# Side-chain preferences of an antibody Fv modelled against a DUF1491 protein

The target, a DUF1491 domain-containing protein from Alphaproteobacteria: MVEKRLKTYIWVQSQQWRCTQLNLPIYVLHKGEESAGSVIIKIVLPDGRCKIFSQVREANGIPAWQSWSQDKSPVEEGHADDYVGRRLKIDPDLWVLEIEDPKGLYEFDGKIV

The starting antibody Fv: VH: QVQLVQSGAEVKKPGSSVKVSCKASGGTISDLTISWVRQAPGQGLEWMGWIDADDGTTNYAQKFQGRVIITADESSNTAYMELNSLKSEDTAVYYCAKMYGWAVPSYGTSIGIALGIWGQGTMVTVSS VL: DIVLTQTPLSLPVSLGDQASISCRSSQSFPPEESKHRLHWYLQKPGQSPKLLIYKAYRRYSGVPDRFSGSGSGTDFTLKISRVEAEDLGVYFCSQVSLSATITFGAGTKLELK

Modelled complex:
């Protein structure tokens, strides 16, 4: 079963609301295509480390999140930003969000693959 | 870790050109965006431009537009900065630096652009 | 064109002092965006500049926690809680324009009394 997808800007607004309730700073670093743009989330950790997650669809059409790091380990922020930049060169319609989450309070709305 | 090693010092006459090299090691030049920054003796830092070595896209400071040419050569893993029509005021140490962050010119977006790894510098002396 | 005004231009200190360096930008950005565009470099005598603080407050790899950055909008501050001999040199702030050009401040020389 394929779920009806929210327009991206509405989904982003919902994440801004969730982060406000959790007291997590959230920023839209790049505004993509407002209806259908896919999303990259950069999670900022202490000491300049980050995790990067890309919005994907599993084979059954269910939304999921793909970690950029193979072992899901944090990476240096400079490397994370370089990766985001390379993604945006290919698809400038992507949205890029940054969430400061040192305690791991943010919960993704789908499976992390 | 990426390292940037620059060519040696040069002495030039006014009106000539200089081409400074910046060789990457520990990484591939086409994965990097390289900025060039100069520093005249006893002075501050002056940004000249950058190149995205992947596609050859450049961005030049207005002051140097028309005099500077920044290039990259994937086969030698090297970026270059050429400054033409040299004047005594161009006497400086010239640095290359790895730029972190990203720009999306079609959307007018530029975020987190910082110079994280620097070459050792190349002294260029222009004397009459 | 962005103009960055650093104060003071020269800051004489004794080892162990607290030091504070100001950077004021002529360009106004939204508070969170302004932080992401502002960086600090240290150039020790005879050396290349090195990135010290990025995105206004994030310490670059290997930078001791006695260094901190703060500010937003047009006013930014770099602080050193206890100056050590290896901290002597010239501090530069930088800011990135909307067109991805880089401006540096004139520098603040941290030197012994």
């Amino acid at each position: 079963m394929v779920e009806k997808r929210l327009k991206t800007y509405i989904w982003v607004q919902s994440q801004q609301w969730r982060c406000t309730q959790l007291n997590l700073p959230i920023y839209v670093l790049h505004k993509g295509e407002e209806s259908a743009g896919s999303v990259i989330i950069k999670i900022v950790l202490p000491d300049g480390r980050c995790k990067i997650f890309s919005q994907v669809r599993e084979a059954n059409g269910i939304p999921a999140w793909q970690s950029w790091s193979q072992d899901k380990s944090p990476v240096e922020e400079g490397h994370a930003d370089d990766y985001v930049g390379r993604r945006l060169k290919i698809d400038p319609d992507l949205w890029v969000l940054e969430i400061e989450d040192p305690k791991g309070l943010y919960e993704f709305d789908g499976k992390i693959v | 870790q990426v390292q940037l090693v620059q060519s040696g010092a040069e002495v030039k006459k006014p009106g000539s050109s200089v081409k400074v090299s910046c060789k990457a090691s520990g990484g591939t030049i086409s994965d990097l965006t390289i900025s060039w920054v100069r520093q005249a003796p006893g002075q501050g830092l002056e940004w000249m431009g950058w190149i995205d070595a992947d596609d050859g896209t450049t961005n030049y400071a207005q002051k140097f537009q028309g005099r500077v040419i920044i290039t990259a050569d994937e086969s030698s893993n090297t970026a270059y900065m050429e400054l033409n029509s040299l004047k005594s005021e161009d006497t400086a140490v010239y640095y290359c630096a790895k730029m972190y962050g990203w720009a999306v010119p079609s959307y007018g977006t530029s975020i987190g652009i910082a110079l994280g790894i620097w070459g050792q510098g190349t002294m260029v002396t222009v004397s009459s | 064109d962005i103009v960055l005004t650093q104060t003071p231009l020269s800051l004489p200190v004794s080892l162990g002092d607290q030091a504070s360096i100001s950077c004021r930008s002529s360009q106004s950005f939204p508070p969170e965006e302004s932080k992401h565009r502002l960086h600090w470099y240290l150039q020790k005598p005879g050396q290349s500049p090195k990135l010290l603080i990025y995105k206004a407050y994030r310490r670059y790899s290997g930078v001791p926690d006695r260094f901190s950055g703060s500010g937003s909008g047009t006013d930014f501050t770099l602080k050193i809680s206890r100056v050590e001999a290896e901290d002597l040199g010239v501090y530069f702030c930088s800011q990135v324009s909307l067109s991805a050009t880089i401006t540096f401040g004139a520098g603040t020389k941290l030197e012994l009394k």

The site joined a helical face, running from target E77 to K89, to strands bearing Y27, L29, H30, E98 and E100, and to a loop at P92 and D93. In the starting model, heavy W102 lay between helix and strand, CDR-H2 aspartates surrounded target K89, and basic CDR-L2 residues met an acidic patch around target E77.

Binder residues are marked heavy or light, and all others belong to the target. Numbering is sequential along each chain. Nothing was measured in a laboratory: the structures were predicted, and each effect was judged from the computed interface. Each step applied one or more swaps to the template, the best design up to that point.

## CDR-H3 and CDR-H2 along the helix and strand

The first step, heavy Y100I, was predicted to destabilize the complex. This CDR-H3 tyrosine had rested against target G78, whereas isoleucine only grazed D82, and light-chain hydrogen bonds to E77 and E98 disappeared. A flat ring probably covers the exposed backbone of a glycine better than a short, branched side chain can.

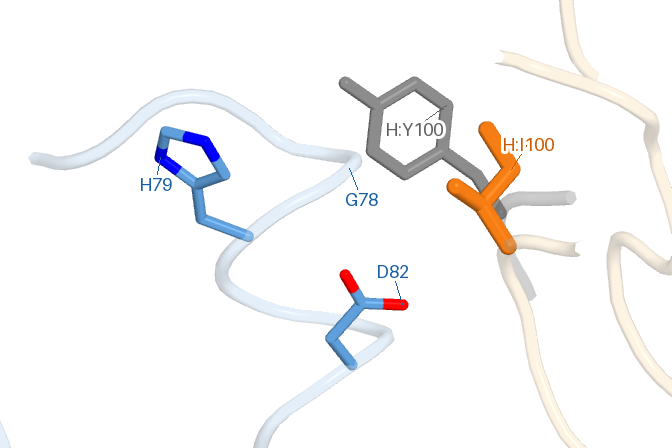
Heavy Y100I, with the old side chain in gray, the new one in orange, and target G78, H79 and D82 in blue. The close-ups each come from a single predicted structure, whose polar contacts are dashed; the description keeps to bonds found in a majority of the models.

Heavy I111H, also in CDR-H3, came out ahead in the prediction and became the template. Both side chains lay against target L29. Elsewhere, heavy V104 reached P92 and heavy Y107 reached G32, while light H36 lost L29 and E98. A polar ring may suit the charged surroundings of L29, but the contacts gave no clear explanation.

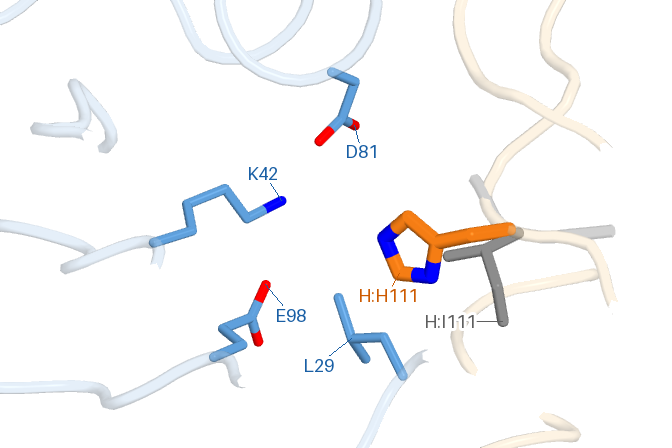
Heavy I111H among target L29, K42, D81 and E98.

In CDR-H2, heavy D54F left the prediction about level and was not retained. A salt bridge to target K89 gave way to packing against R86. Heavy D52 and heavy D55 still paired with the lysine, which may have made a third carboxylate dispensable.

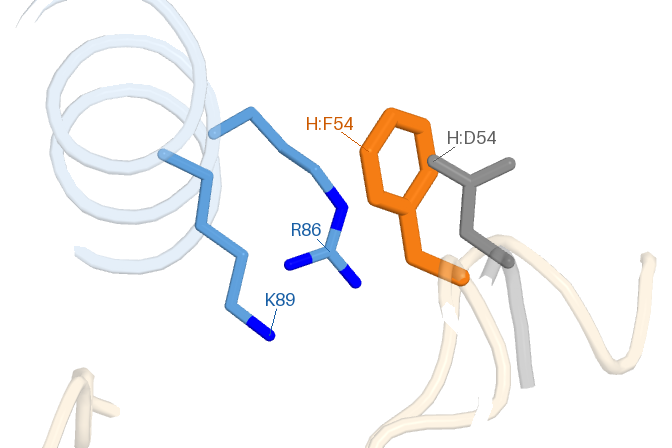
Heavy D54F beside target R86 and K89.

The calculation strongly disfavored heavy G101D. The CDR-H3 glycine had sat just within reach of target D81 and D82, and the variant could not be placed reliably on the target. Its contacts were therefore unknown, although crowding and repulsion are plausible when a carboxylate is added beside two others.

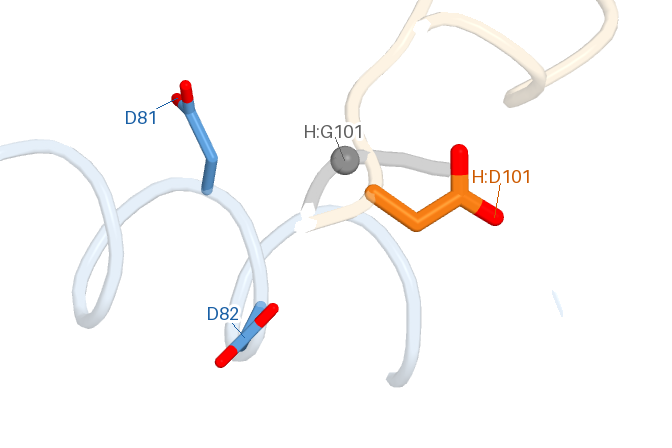
Heavy G101D with target D81 and D82.

Heavy S106H, further along the loop, made no appreciable difference to the prediction, and the template stood. Serine had only skimmed target P92, and histidine found no lasting partner, suggesting that this side chain contributed little.

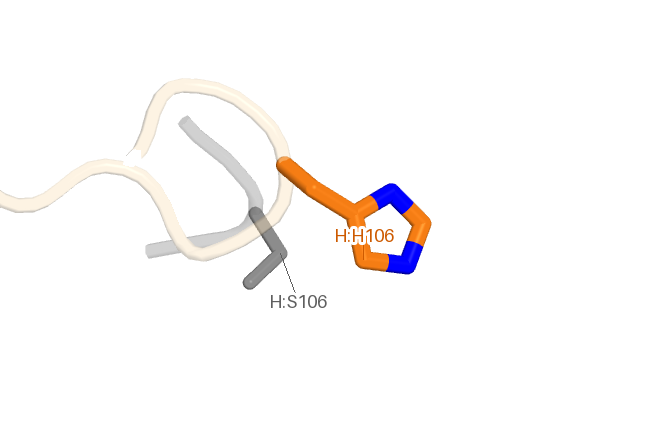
Heavy S106H, with the old binder overlaid on the new pose and no target residue near enough to draw.

## The acidic patch and the P92–D93 loop

Heavy Y100F + light R58K came out even with the template and was set aside. Phenylalanine preserved the packing on target G78, so the tyrosine hydroxyl seemed unnecessary there. In CDR-L2, lysine kept the salt bridge to E77 but lacked those that arginine's broader charged group had made to E98 and E100. Light Y57 also lost its hydrogen bond to E100, with no evident net cost.

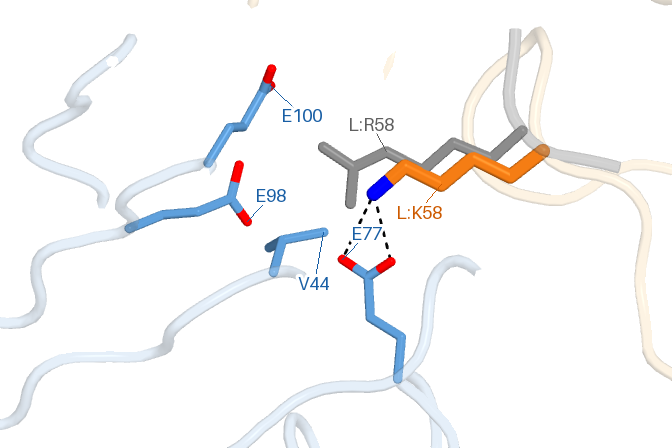
Light R58K facing target V44, E77, E98 and E100.

Heavy Y107S + heavy H111I came out behind in the prediction. The tyrosine had covered target H30, G32 and P92 and hydrogen-bonded to D93, while the much smaller serine scarcely reached H30. That lost coverage may have mattered, but the second swap reversed an earlier gain, so the serine's share could not be separated.

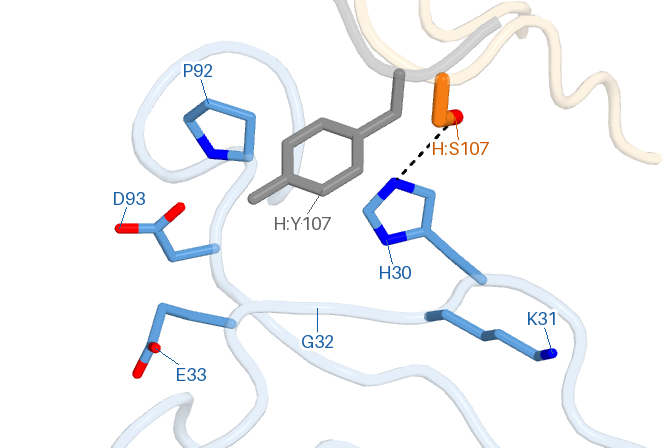
Heavy Y107S near target H30, G32, P92 and D93.

The next step, heavy Y107R + heavy A114Y, was predicted to stabilize the complex, and both swaps entered the template. Arginine still lay along target H30 and P92, while forming a hydrogen bond to the P92 backbone and a salt bridge with D93. Its long stem and charged tip appeared well matched to a proline beside an aspartate. At heavy position 114, tyrosine hydrogen-bonded to D81, where alanine had made no consistent contact. Either CDR-H3 swap, or both, could have produced the gain.

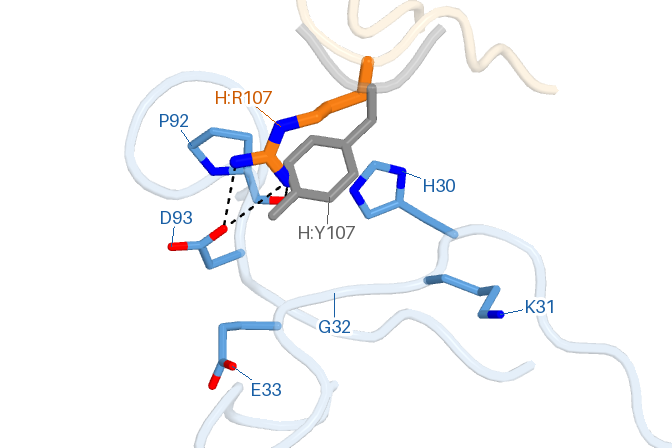
Heavy Y107R alongside target H30, G32, P92 and D93.

## The helical aspartates and the light-chain flank

The calculation was indifferent to heavy K98Q + heavy Y100H, which was not carried forward. Glutamine gave up the lysine's salt bridge to target D82. Histidine maintained the ring's packing on G78 and D82 and hydrogen-bonded to the latter, as did the backbone of heavy G101. These bonds may have offset the missing charge pair.

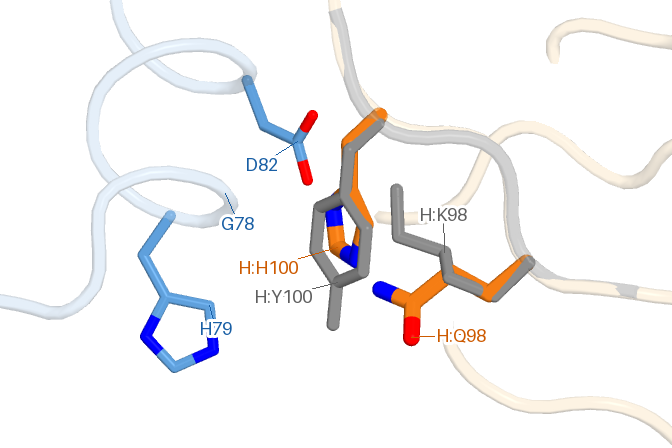
Heavy K98Q + heavy Y100H against target G78, H79 and D82.

Light H36F, in CDR-L1, was predicted to be roughly neutral, leaving the template unchanged. Phenylalanine extended the histidine's packing from target Y27 to L29, as suits a more hydrophobic ring. Light K35 replaced light E32 as the hydrogen-bond partner of Y27, and heavy Y114 lost its bond to D81, so gains and losses may have cancelled.

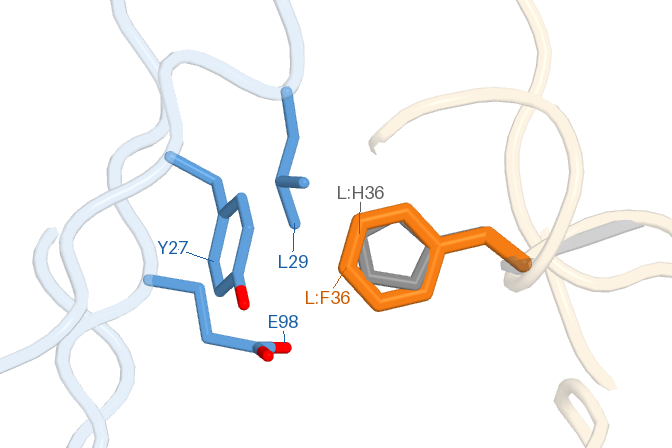
Light H36F next to target Y27, L29 and E98.

Heavy G101S + light R58H was disfavored by the calculation. Serine pressed against target D81 and bonded to D82 through its backbone, but heavy W102 and heavy Y114 both lost contact with D81. Histidine barely reached E77 and made none of the arginine's salt bridges. Crowding at the helix and weaker charge pairing were both possible causes.

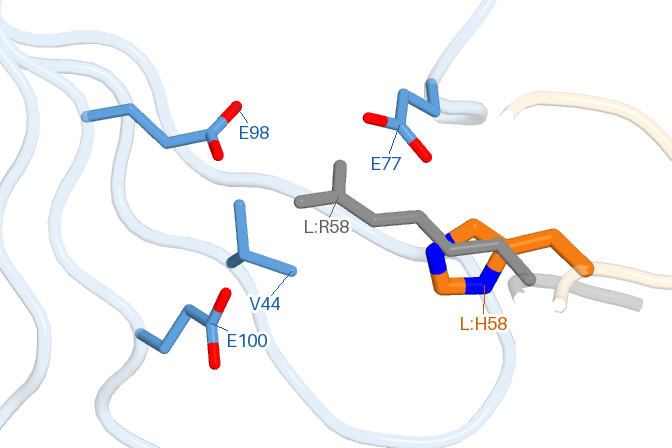
Light R58H with target V44, E77, E98 and E100.

With heavy M99Q, the prediction held steady and the template was kept. Methionine and glutamine alike only brushed target D82, consistent with a peripheral role for this CDR-H3 side chain. Light H36 lost its packing on Y27 without apparent penalty.

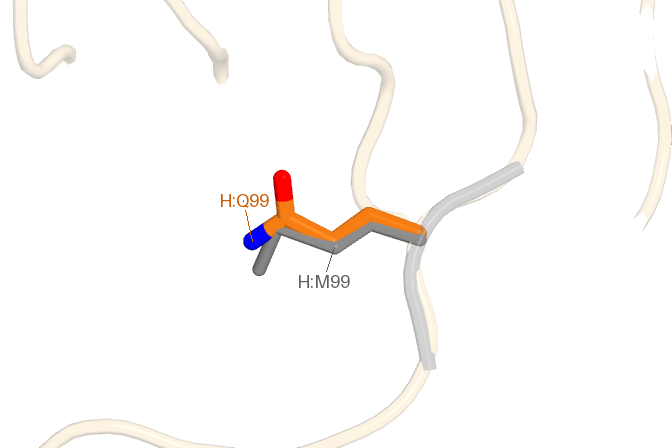
Heavy M99Q, with no target residue close enough to show.

Light Y54H + light R58Y came out neither ahead nor behind in the prediction and was not adopted. At the framework position, histidine preserved the hydrogen bond to target E77. The new CDR-L2 tyrosine exchanged the arginine's salt bridges for packing on V44 and G48, and removed a positive charge near K42, which now hydrogen-bonded to heavy H111. Those bridges thus seemed replaceable when other contacts took their place.

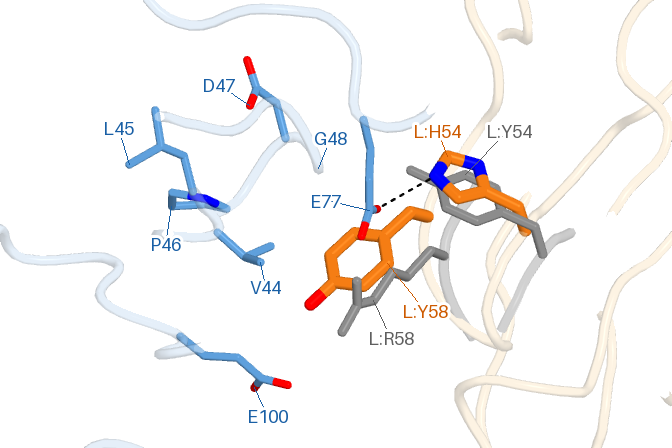
Light Y54H + light R58Y near target V44, G48, E77 and E100.

## CDR-H3 between H30 and D81

Heavy T109N was predicted to leave stability much the same, so threonine stayed. Asparagine retained the hydrogen bond to target H30 and added one to the L29 backbone, but lost the packing against H30. The exchange of packing for a polar contact was apparently an even one.

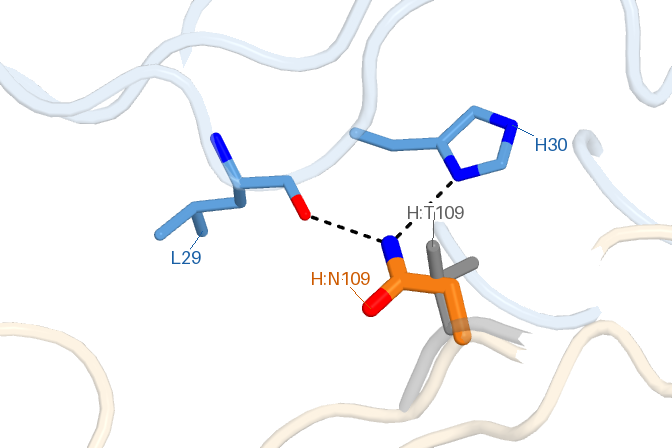
Heavy T109N beside target L29 and H30.

Heavy Y100P + heavy Y114R came out far behind in the prediction. Proline lay against target D81 instead of G78 and D82. Arginine replaced a hydrogen bond to D81 with salt bridges to E77 and D81, but approached the like charge of K42. Heavy W102 also lost its packing on H30 and G85. Proline may have distorted the loop, although neither swap was tested alone, and the added salt bridges did not compensate.

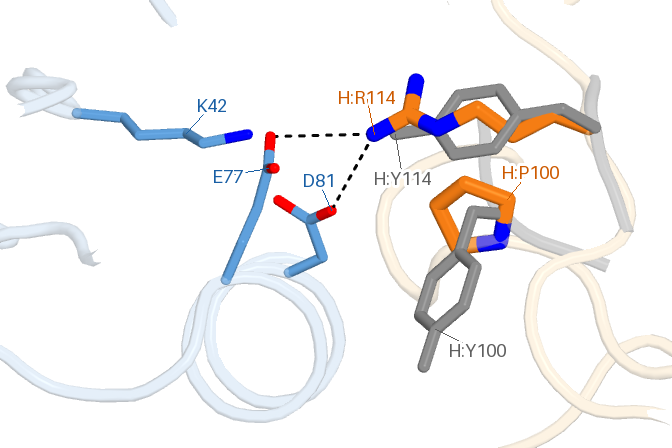
Heavy Y100P + heavy Y114R with target K42, E77 and D81, the old binder overlaid on the new pose.

## The assembled interface

The best design carried heavy I111H + heavy Y107R + heavy A114Y. It was favored over the starting Fv by the calculation, and its interface was modelled with confidence.

Its sequence: VH: QVQLVQSGAEVKKPGSSVKVSCKASGGTISDLTISWVRQAPGQGLEWMGWIDADDGTTNYAQKFQGRVIITADESSNTAYMELNSLKSEDTAVYYCAKMYGWAVPSRGTSHGIYLGIWGQGTMVTVSS VL: DIVLTQTPLSLPVSLGDQASISCRSSQSFPPEESKHRLHWYLQKPGQSPKLLIYKAYRRYSGVPDRFSGSGSGTDFTLKISRVEAEDLGVYFCSQVSLSATITFGAGTKLELK

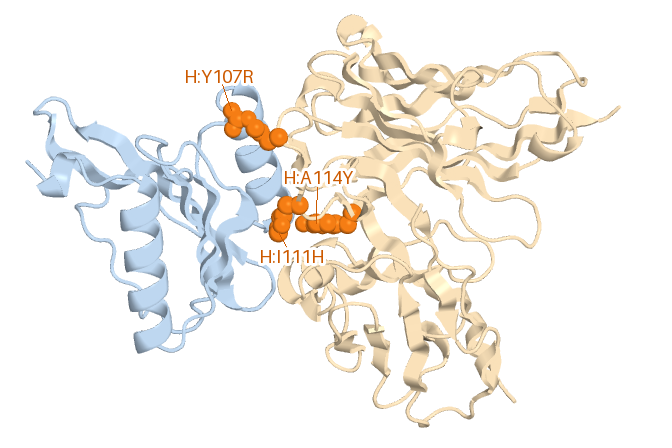
The whole final complex, with the target in pale blue, the binder in pale orange, and side chains that differ from the start as orange spheres.

The predictions favored a binder whose CDR-H3 spanned helix and strand. Heavy W102, although never swapped, formed the modelled core, spreading a large aromatic surface over target L29, H30, D81, V84, G85 and L88. Around it, the preferred arrangement was an aromatic ring at heavy 100 over G78, glycine at heavy 101, and histidine at heavy 111 against L29. Arginine at heavy 107, reaching D93, and tyrosine at heavy 114, reaching D81, were favored as a pair.

At the edges, acidic CDR-H2 residues matched target K89, and basic CDR-L2 residues matched E77 and its acidic neighbors. The calculation tolerated losing some of these salt bridges, generally where others remained or new packing appeared. It argued most directly against isoleucine at heavy 100 and an acid at heavy 101, beside D81 and D82. Proline at heavy 100, serine at heavy 101 or 107, arginine at heavy 114 and histidine at light 58 also warranted caution, although each was seen only within a disfavored pair.